# Changing a nanobody against a bacterial DUF1318 domain-containing protein

Target sequence: MHYRAHVALALAVSVYAVPVNAQTQEEQALSLLRASSAQSAIITFCGKHYAIDGTTALRISQTARDVATKVLGQEQANAAFKDELARRYAEVKEVGEQQWCADQREALSEGEVRIFKD

Starting nanobody, numbered sequentially along its chain: EVQVVESGGGLVQPGGSLRLSCAASGFTSSFGSYDLGWYRQAPGNQHERVAIILFRGTTFYPDSVKGRFTISRDNAKNTGYLQMNSLKSEDTAVYYCAATRYSRSQSTYWGQGTQVTVSS

Computed backbone of the complex, before any changes:
């Protein structure tokens, strides 16, 4: 049980964890990059559908990337972020902007992070 | 329902190699939209993820296997692989394949596991 300092909590989206008894720092860093990529995609696609706090979303996204970079190193963190961002773009293409943005708004409604202003 | 089945486990001497396969079926969307991971569990230990391959092929390995294990996938065959080289006795475990999709709701599908034993 040699966890390093806590990964920042502000960006945890509601995600059912795999039943792995101990999340490694790597797994936590990847989870942050999944959230950060979603926030970047929200900024790109959702402003025409909802009022978006773009400043807060960018700040949270950058904080998550900084934390993940300390764990994974800059090269791997950048690669994972771009990979996860590509997934988000593919999701938007598959389900459409309006539905994708509604899904993100619902997912974030259970947390303390308020990116959607409504 | 999505199913994954591991194969390729067995007995091997230290320094040897094995290639595990993860055959996936039952998808409602393409296999390529899933992250694929390999996990292992030795008796008395918790699960450890030993490899993950992301949507565009980015991979991660813990230090314990980095440089020795390689995850890959062939999306046309709905199959993932774990190439394990320079095997050590501490690699002895049941190995599990897991496919995870993060759209709308997160779903993870686990195989039953395949035994890998590294012993002289």
């Amino acid at each position: 049980m040699h966890y390093r300092a806590h990964v920042a909590l502000a960006l945890a989206v509601s995600v059912y964890a795999v039943p792995v008894n101990a999340q490694t720092q790597e797994e936590q860093a990847l989870s942050l990059l999944r959230a950060s990529s979603a926030q970047s995609a929200i900024i790109t696609f959702c402003g025409k559908h909802y009022a978006i706090d773009g400043t807060t979303a960018l700040r949270i996204s950058q904080t998550a990337r900084d934390v993940a970079t300390k764990v994974l190193g800059q090269e791997q963190a950048n690669a994972a972020f771009k990979d996860e961002l590509a997934r988000r773009y593919a999701e938007v293409k598959e389900v459409g902007e309006q539905q994708w943005c509604a899904d993100q708004r619902e997912a974030l409604s259970e947390g303390e992070v308020r990116i959607f202003k409504d | 329902e999505v199913q994954v089945v591991e194969s390729g486990g067995g007995l091997v001497q230290p320094g040897g190699s094995l290639r595990l396969s993860c055959a996936a079926s039952g998808f409602t969307s393409s296999f390529g939209s899933y992250d694929l991971g390999w996990y292992r569990q030795a008796p008395g230990n918790q699960h450890e993820r030993v490899a993950i391959i992301l949507f565009r092929g980015t991979t991660f390995y813990p230090d314990s296997v980095k440089g020795r294990f390689t995850i890959s996938r062939d999306n046309a065959k709905n199959t993932g692989y774990l190439q394990m080289n320079s095997l050590k006795s501490e690699d002895t475990a049941v190995y599990y394949c897991a496919a995870t999709r993060y759209s709308r709701s997160q779903s993870t599908y686990w195989g039953q596991g395949t035994q890998v034993t590294v012993s002289s």

All structures are computed, and each outcome comes from comparing predicted interfaces rather than from measurement.

## Round 1: T100→E

What follows when a CDR3 threonine becomes glutamate?

Prediction: The variant comes out far behind the starting design. Binder T100 has no steady target contact, and with glutamate the nanobody cannot be placed reliably, so contacts do not explain the loss.

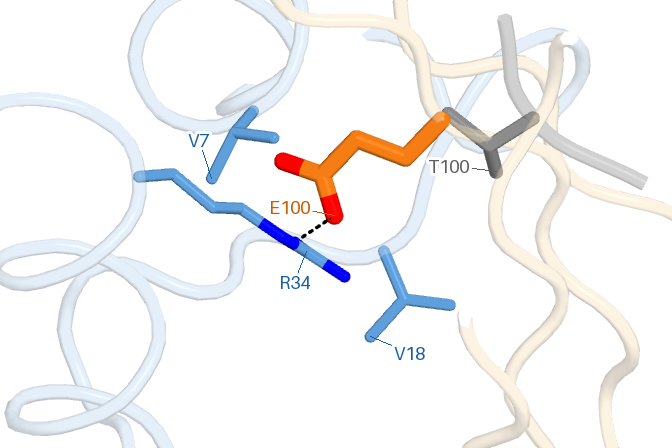
T100→E near target V7, V18 and R34, with the old side chain gray, the new one orange and target residues blue. The close-ups each come from a single predicted structure, whose polar contacts are dashed; the text counts only contacts that most of the models share.

## Round 2: S107→I

How does a hydrophobic isoleucine fare in place of this CDR3 serine?

Prediction: It is expected to diminish binding and is dropped. The serine makes no lasting contact with the target and the variant's placement is uncertain, leaving the cause open.

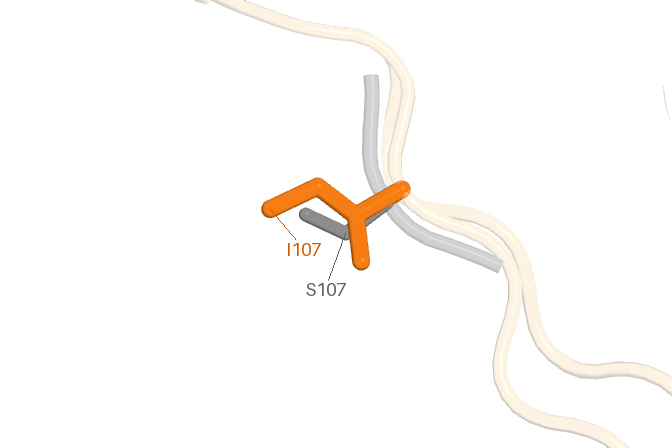
S107→I, with the variant laid onto the earlier design's pose.

## Round 3: Y102→E

What if a CDR3 aromatic ring gives way to an acid?

Prediction: This falls far behind the starting design. Binder Y102 lies against target R34 and hydrogen-bonds to it. Glutamate could in principle pair with that arginine, yet no dependable complex emerges, suggesting that charge cannot substitute for the ring's broad surface.

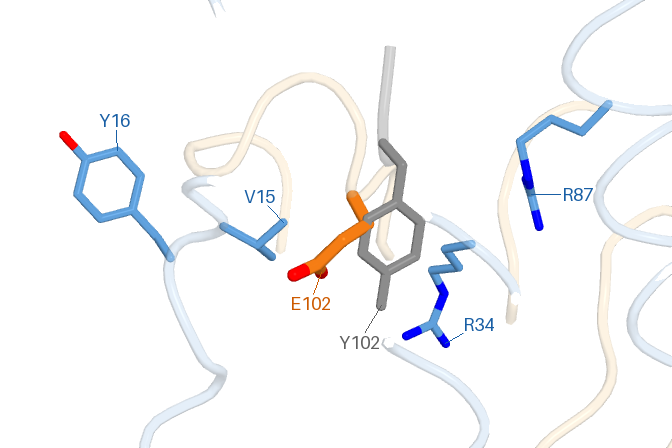
Y102→E laid onto the earlier pose, with target V15, Y16, R34 and R87.

## Round 4: F60→Y

What does one added hydroxyl do in CDR2?

Prediction: It is predicted to diminish binding sharply, so phenylalanine stays. Binder F60 nestles among target E26, L30, L72, Q76 and A80, whereas the tyrosine variant has no convincing placement. This largely nonpolar patch may lack room or a hydrogen-bond partner for the hydroxyl.

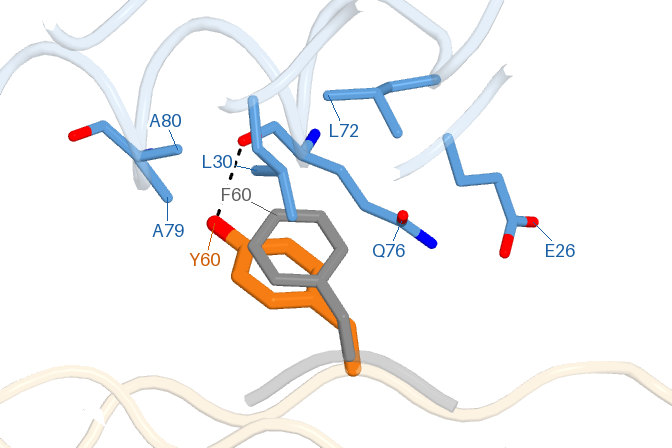
F60→Y among target E26, L30, L72, Q76, A79 and A80.

## Round 5: I52→F and Y61→K

How does CDR2 respond to gaining one ring and trading another for lysine?

Prediction: The pair comes out behind and is not kept. Binder I52 grazes target L30 and R34, while F52 rests against L30; position 61 only brushes target E26 either way. The nanobody shifts, losing the backbone hydrogen bonds from its F55 and R56 to target D83, along with F55's contact with target A90. Those losses probably outweigh the new packing, though neither change is tested alone.

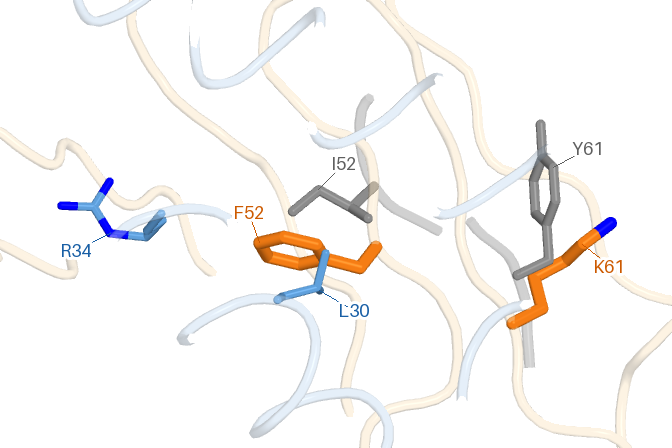
I52→F and Y61→K with target L30 and R34.

## Round 6: R56→S and R101→L

What happens when arginines in CDR2 and CDR3 both become uncharged residues?

Prediction: Modelled binding diminishes greatly, and the starting design remains the current lead. Binder R56 lies against target D83 and A86, with a backbone hydrogen bond to D83, and binder R101 forms a salt bridge with target E94. The variant cannot be positioned with confidence. Removing positive charge near these acids may hurt, but the two effects cannot be separated.

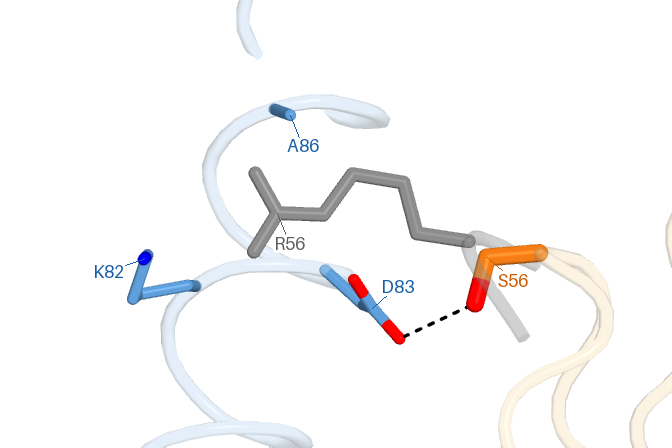
R56→S beside target K82, D83 and A86.

## Round 7: L54→K

How does lysine compare with leucine at this CDR2 position?

Prediction: Lysine lands far behind and is discarded. Binder L54 sits against target A80 and D83, and no reliable arrangement is found after the change. Despite the nearby acid, the site seems to need nonpolar packing, perhaps because burying a charge is costly.

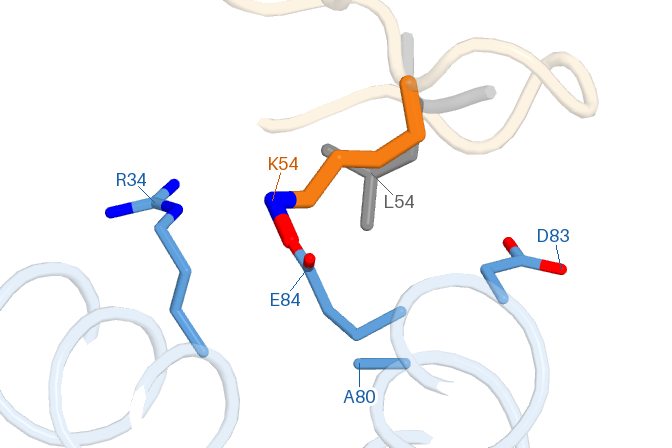
L54→K with target R34, A80, D83 and E84.

## Round 8: T58→N and F60→Y

What if the CDR2 tyrosine comes with a nearby asparagine?

Prediction: The combination trails the starting design by a wide margin. Binder T58 touches target A79 and D83, hydrogen-bonding to D83 through backbone and side chain, while binder F60 fills the adjoining patch. The variant's placement is uncertain. Since F60→Y alone causes a large setback, asparagine's own effect is unknown.

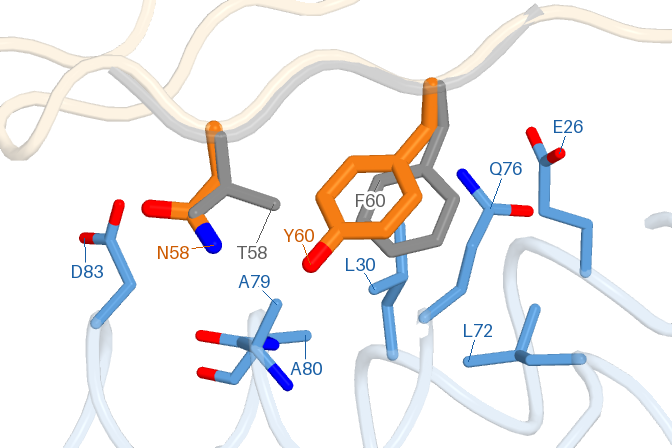
T58→N and F60→Y laid onto the earlier pose, near target L30, L72, Q76, A79 and D83.

## Round 9: R56→K

What comes of exchanging one positive CDR2 side chain for another?

Prediction: The change is predicted to boost binding, and this variant becomes the current lead. Like arginine, K56 lies against target D83 and A86 and makes a backbone hydrogen bond to D83. These unchanged contacts do not account for the gain.

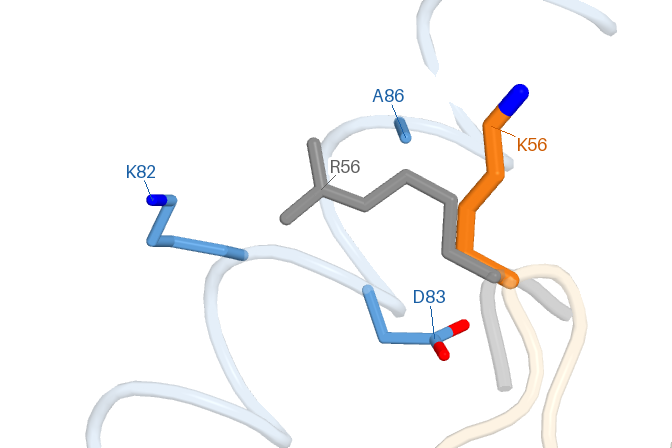
R56→K beside target K82, D83 and A86.

## Round 10: S33→L and R101→Y

How do leucine in CDR1 and tyrosine in CDR3 fare together?

Prediction: They come out ahead, and both are carried forward with K56. Binder S33 only skims target R87, whereas L33 packs against target A90, and binder S30 gains a backbone hydrogen bond to target E94. Position 101 has no steady contact in either design being compared. Leucine's nonpolar fit against alanine is a plausible contributor, but the credit belongs to the pair.

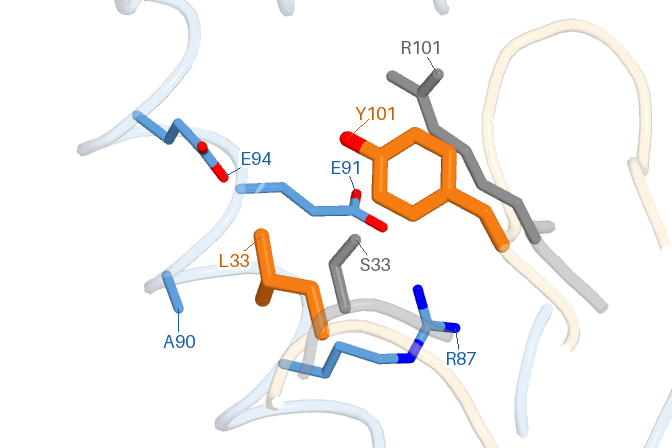
S33→L and R101→Y with target R87, A90, E91 and E94.

## Round 11: L33→F and K56→R

What if CDR1 takes a larger ring while arginine returns to CDR2?

Prediction: This design falls behind, so L33 and K56 stay. F33 reaches beyond target A90 to E91 and E94 and makes a backbone hydrogen bond to R87, while binder position 56 keeps its contacts. However, the nanobody shifts and its R49 loses a salt bridge to target E27. Because the pair also undoes round 9, phenylalanine cannot be singled out.

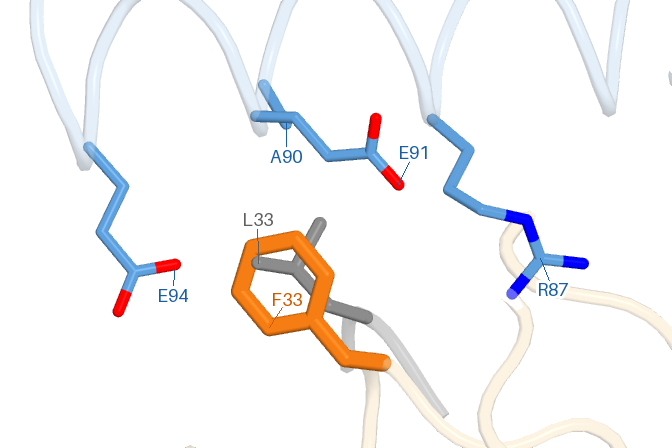
L33→F with target R87, A90, E91 and E94.

## Round 12: S29→R

What does a long, positive side chain do at this CDR1 position?

Prediction: It boosts computed binding and joins the current lead. Serine scarcely reaches target E94, but arginine lies along both E94 and V95. Binder Y101 also gains a hydrogen bond to target E91, and binder Y102 trades packing against target R87 for a backbone hydrogen bond. Longer reach probably helps, and the charge may suit this acidic stretch, although R29 shows no salt bridge.

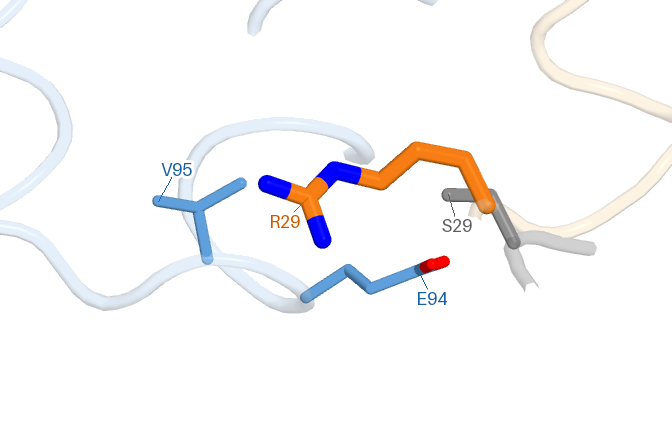
S29→R beside target E94 and V95.

## Round 13: L33→G

What follows when this CDR1 side chain is removed altogether?

Prediction: The variant comes out far behind, and leucine is retained. Glycine makes a backbone hydrogen bond to target R87 but gives up leucine's packing against A90 and E91. Binder R29 also loses target V95, and binder S30 loses its hydrogen bonds to target E94. Leucine may therefore brace the surrounding loop against the helix.

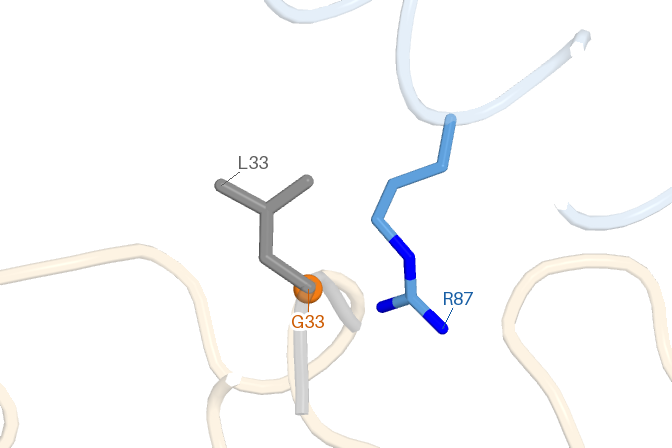
L33→G near target R87, with the old binder laid onto the new pose.

## Round 14: F60→L and T108→V

How do two aliphatic replacements, in CDR2 and CDR3, perform?

Prediction: Together they diminish predicted binding, and neither is kept. L60 still touches target L30, L72 and Q76 but not E26 or A80, while V108 reaches target P19 where threonine had no steady partner. Binder I52 and L54 gain contact with target L30, and binder D35 pairs with target R87.

Against that, binder R49 loses its salt bridge to target E26, and binder Y101 and Y102 lose their hydrogen bonds to target E91 and R87. Leucine may underfill the patch, though its effect is not isolated.

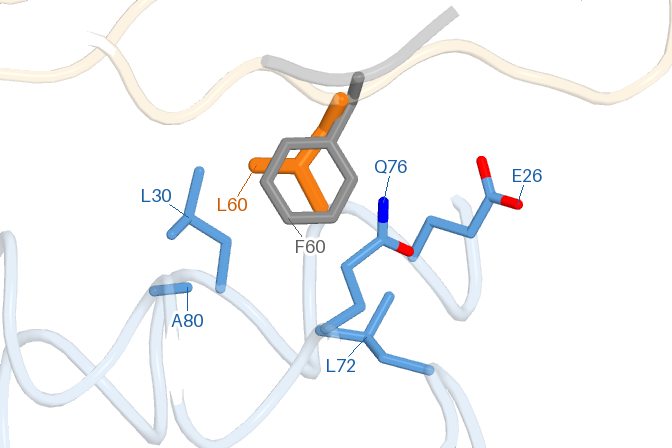
F60→L among target E26, L30, L72, Q76 and A80.

## Round 15: S105→A

What happens when this CDR3 serine loses its hydroxyl?

Prediction: The variant finishes about level, and the current lead stands. Neither residue contacts the target steadily, and a new hydrogen bond from binder S103 to target E91 brings no clear advantage.

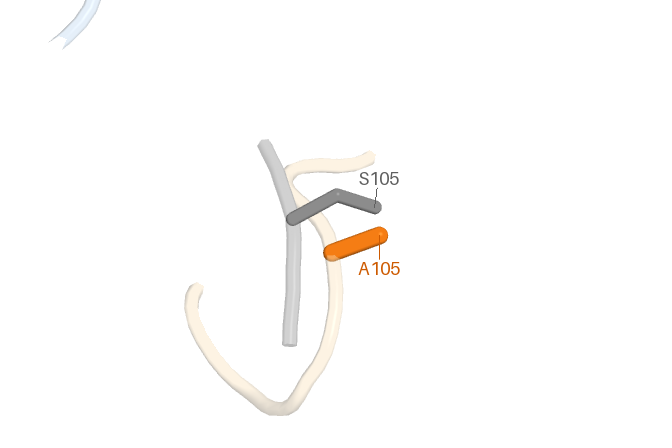
A close-up of S105→A.

## Round 16: S105→A and Q106→L

What if that alanine is paired with a neighbouring CDR3 leucine?

Prediction: The pair ends up behind and is set aside. Binder position 105 still has no steady partner, while L106 touches target A17 where glutamine made no lasting contact. Alanine alone is about neutral, which points to leucine or the combination, but the contacts do not show why.

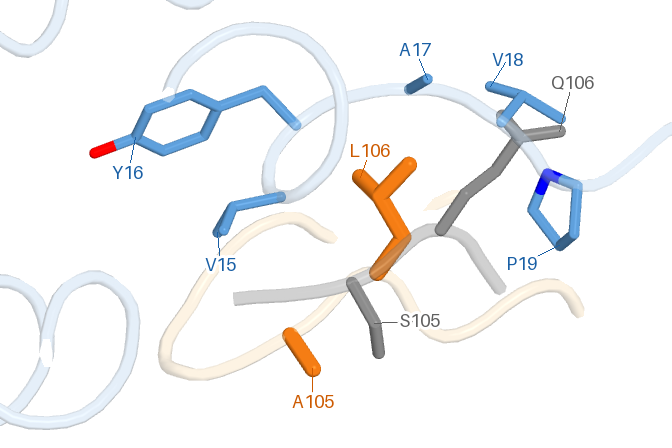
S105→A and Q106→L with target V15, Y16, A17, V18 and P19.

## The final design: S29→R, S33→L, R56→K and R101→Y

The best design overall is the one from round 12, which comes out far ahead of the start in the prediction and has a confidently modelled interface.

Final sequence: EVQVVESGGGLVQPGGSLRLSCAASGFTRSFGLYDLGWYRQAPGNQHERVAIILFKGTTFYPDSVKGRFTISRDNAKNTGYLQMNSLKSEDTAVYYCAATYYSRSQSTYWGQGTQVTVSS

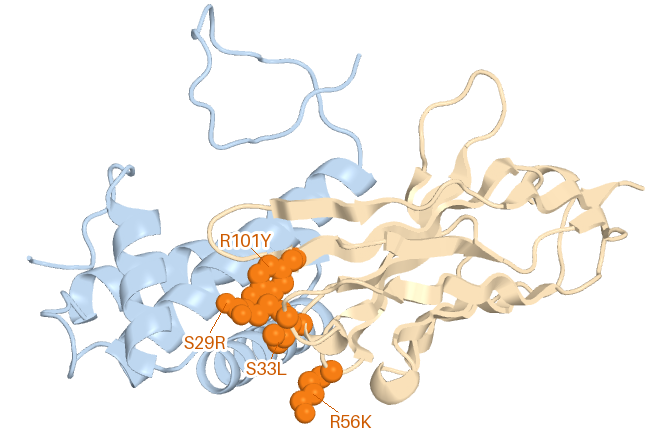
The final complex, with the target pale blue, the binder pale orange and side chains that differ from the start as orange spheres.

## What this target wants from a binder

The predictions favor a CDR2 with nonpolar packing and hydrogen bonds to target D83, supplied by binder residues 55 to 58. They prefer leucine at 54, lysine over arginine at 56, and phenylalanine at 60 against target L30, L72 and A80.

In CDR1, they favor a long arginine at 29 and leucine at 33, covering the target helix from A90 to V95, with binder S30 hydrogen-bonding to target E94. The best design also keeps its aromatic Y102 against target R34, and has salt bridges from its D35 to target R34, its R49 to target E26, and its R104 to target D103 and E106.

The predictions argue against glutamate at binder positions 100 or 102, lysine at 54, tyrosine at 60, glycine at 33 and isoleucine at 107. Added hydrophobic contact is not enough by itself, as several variants gain some and still come out behind.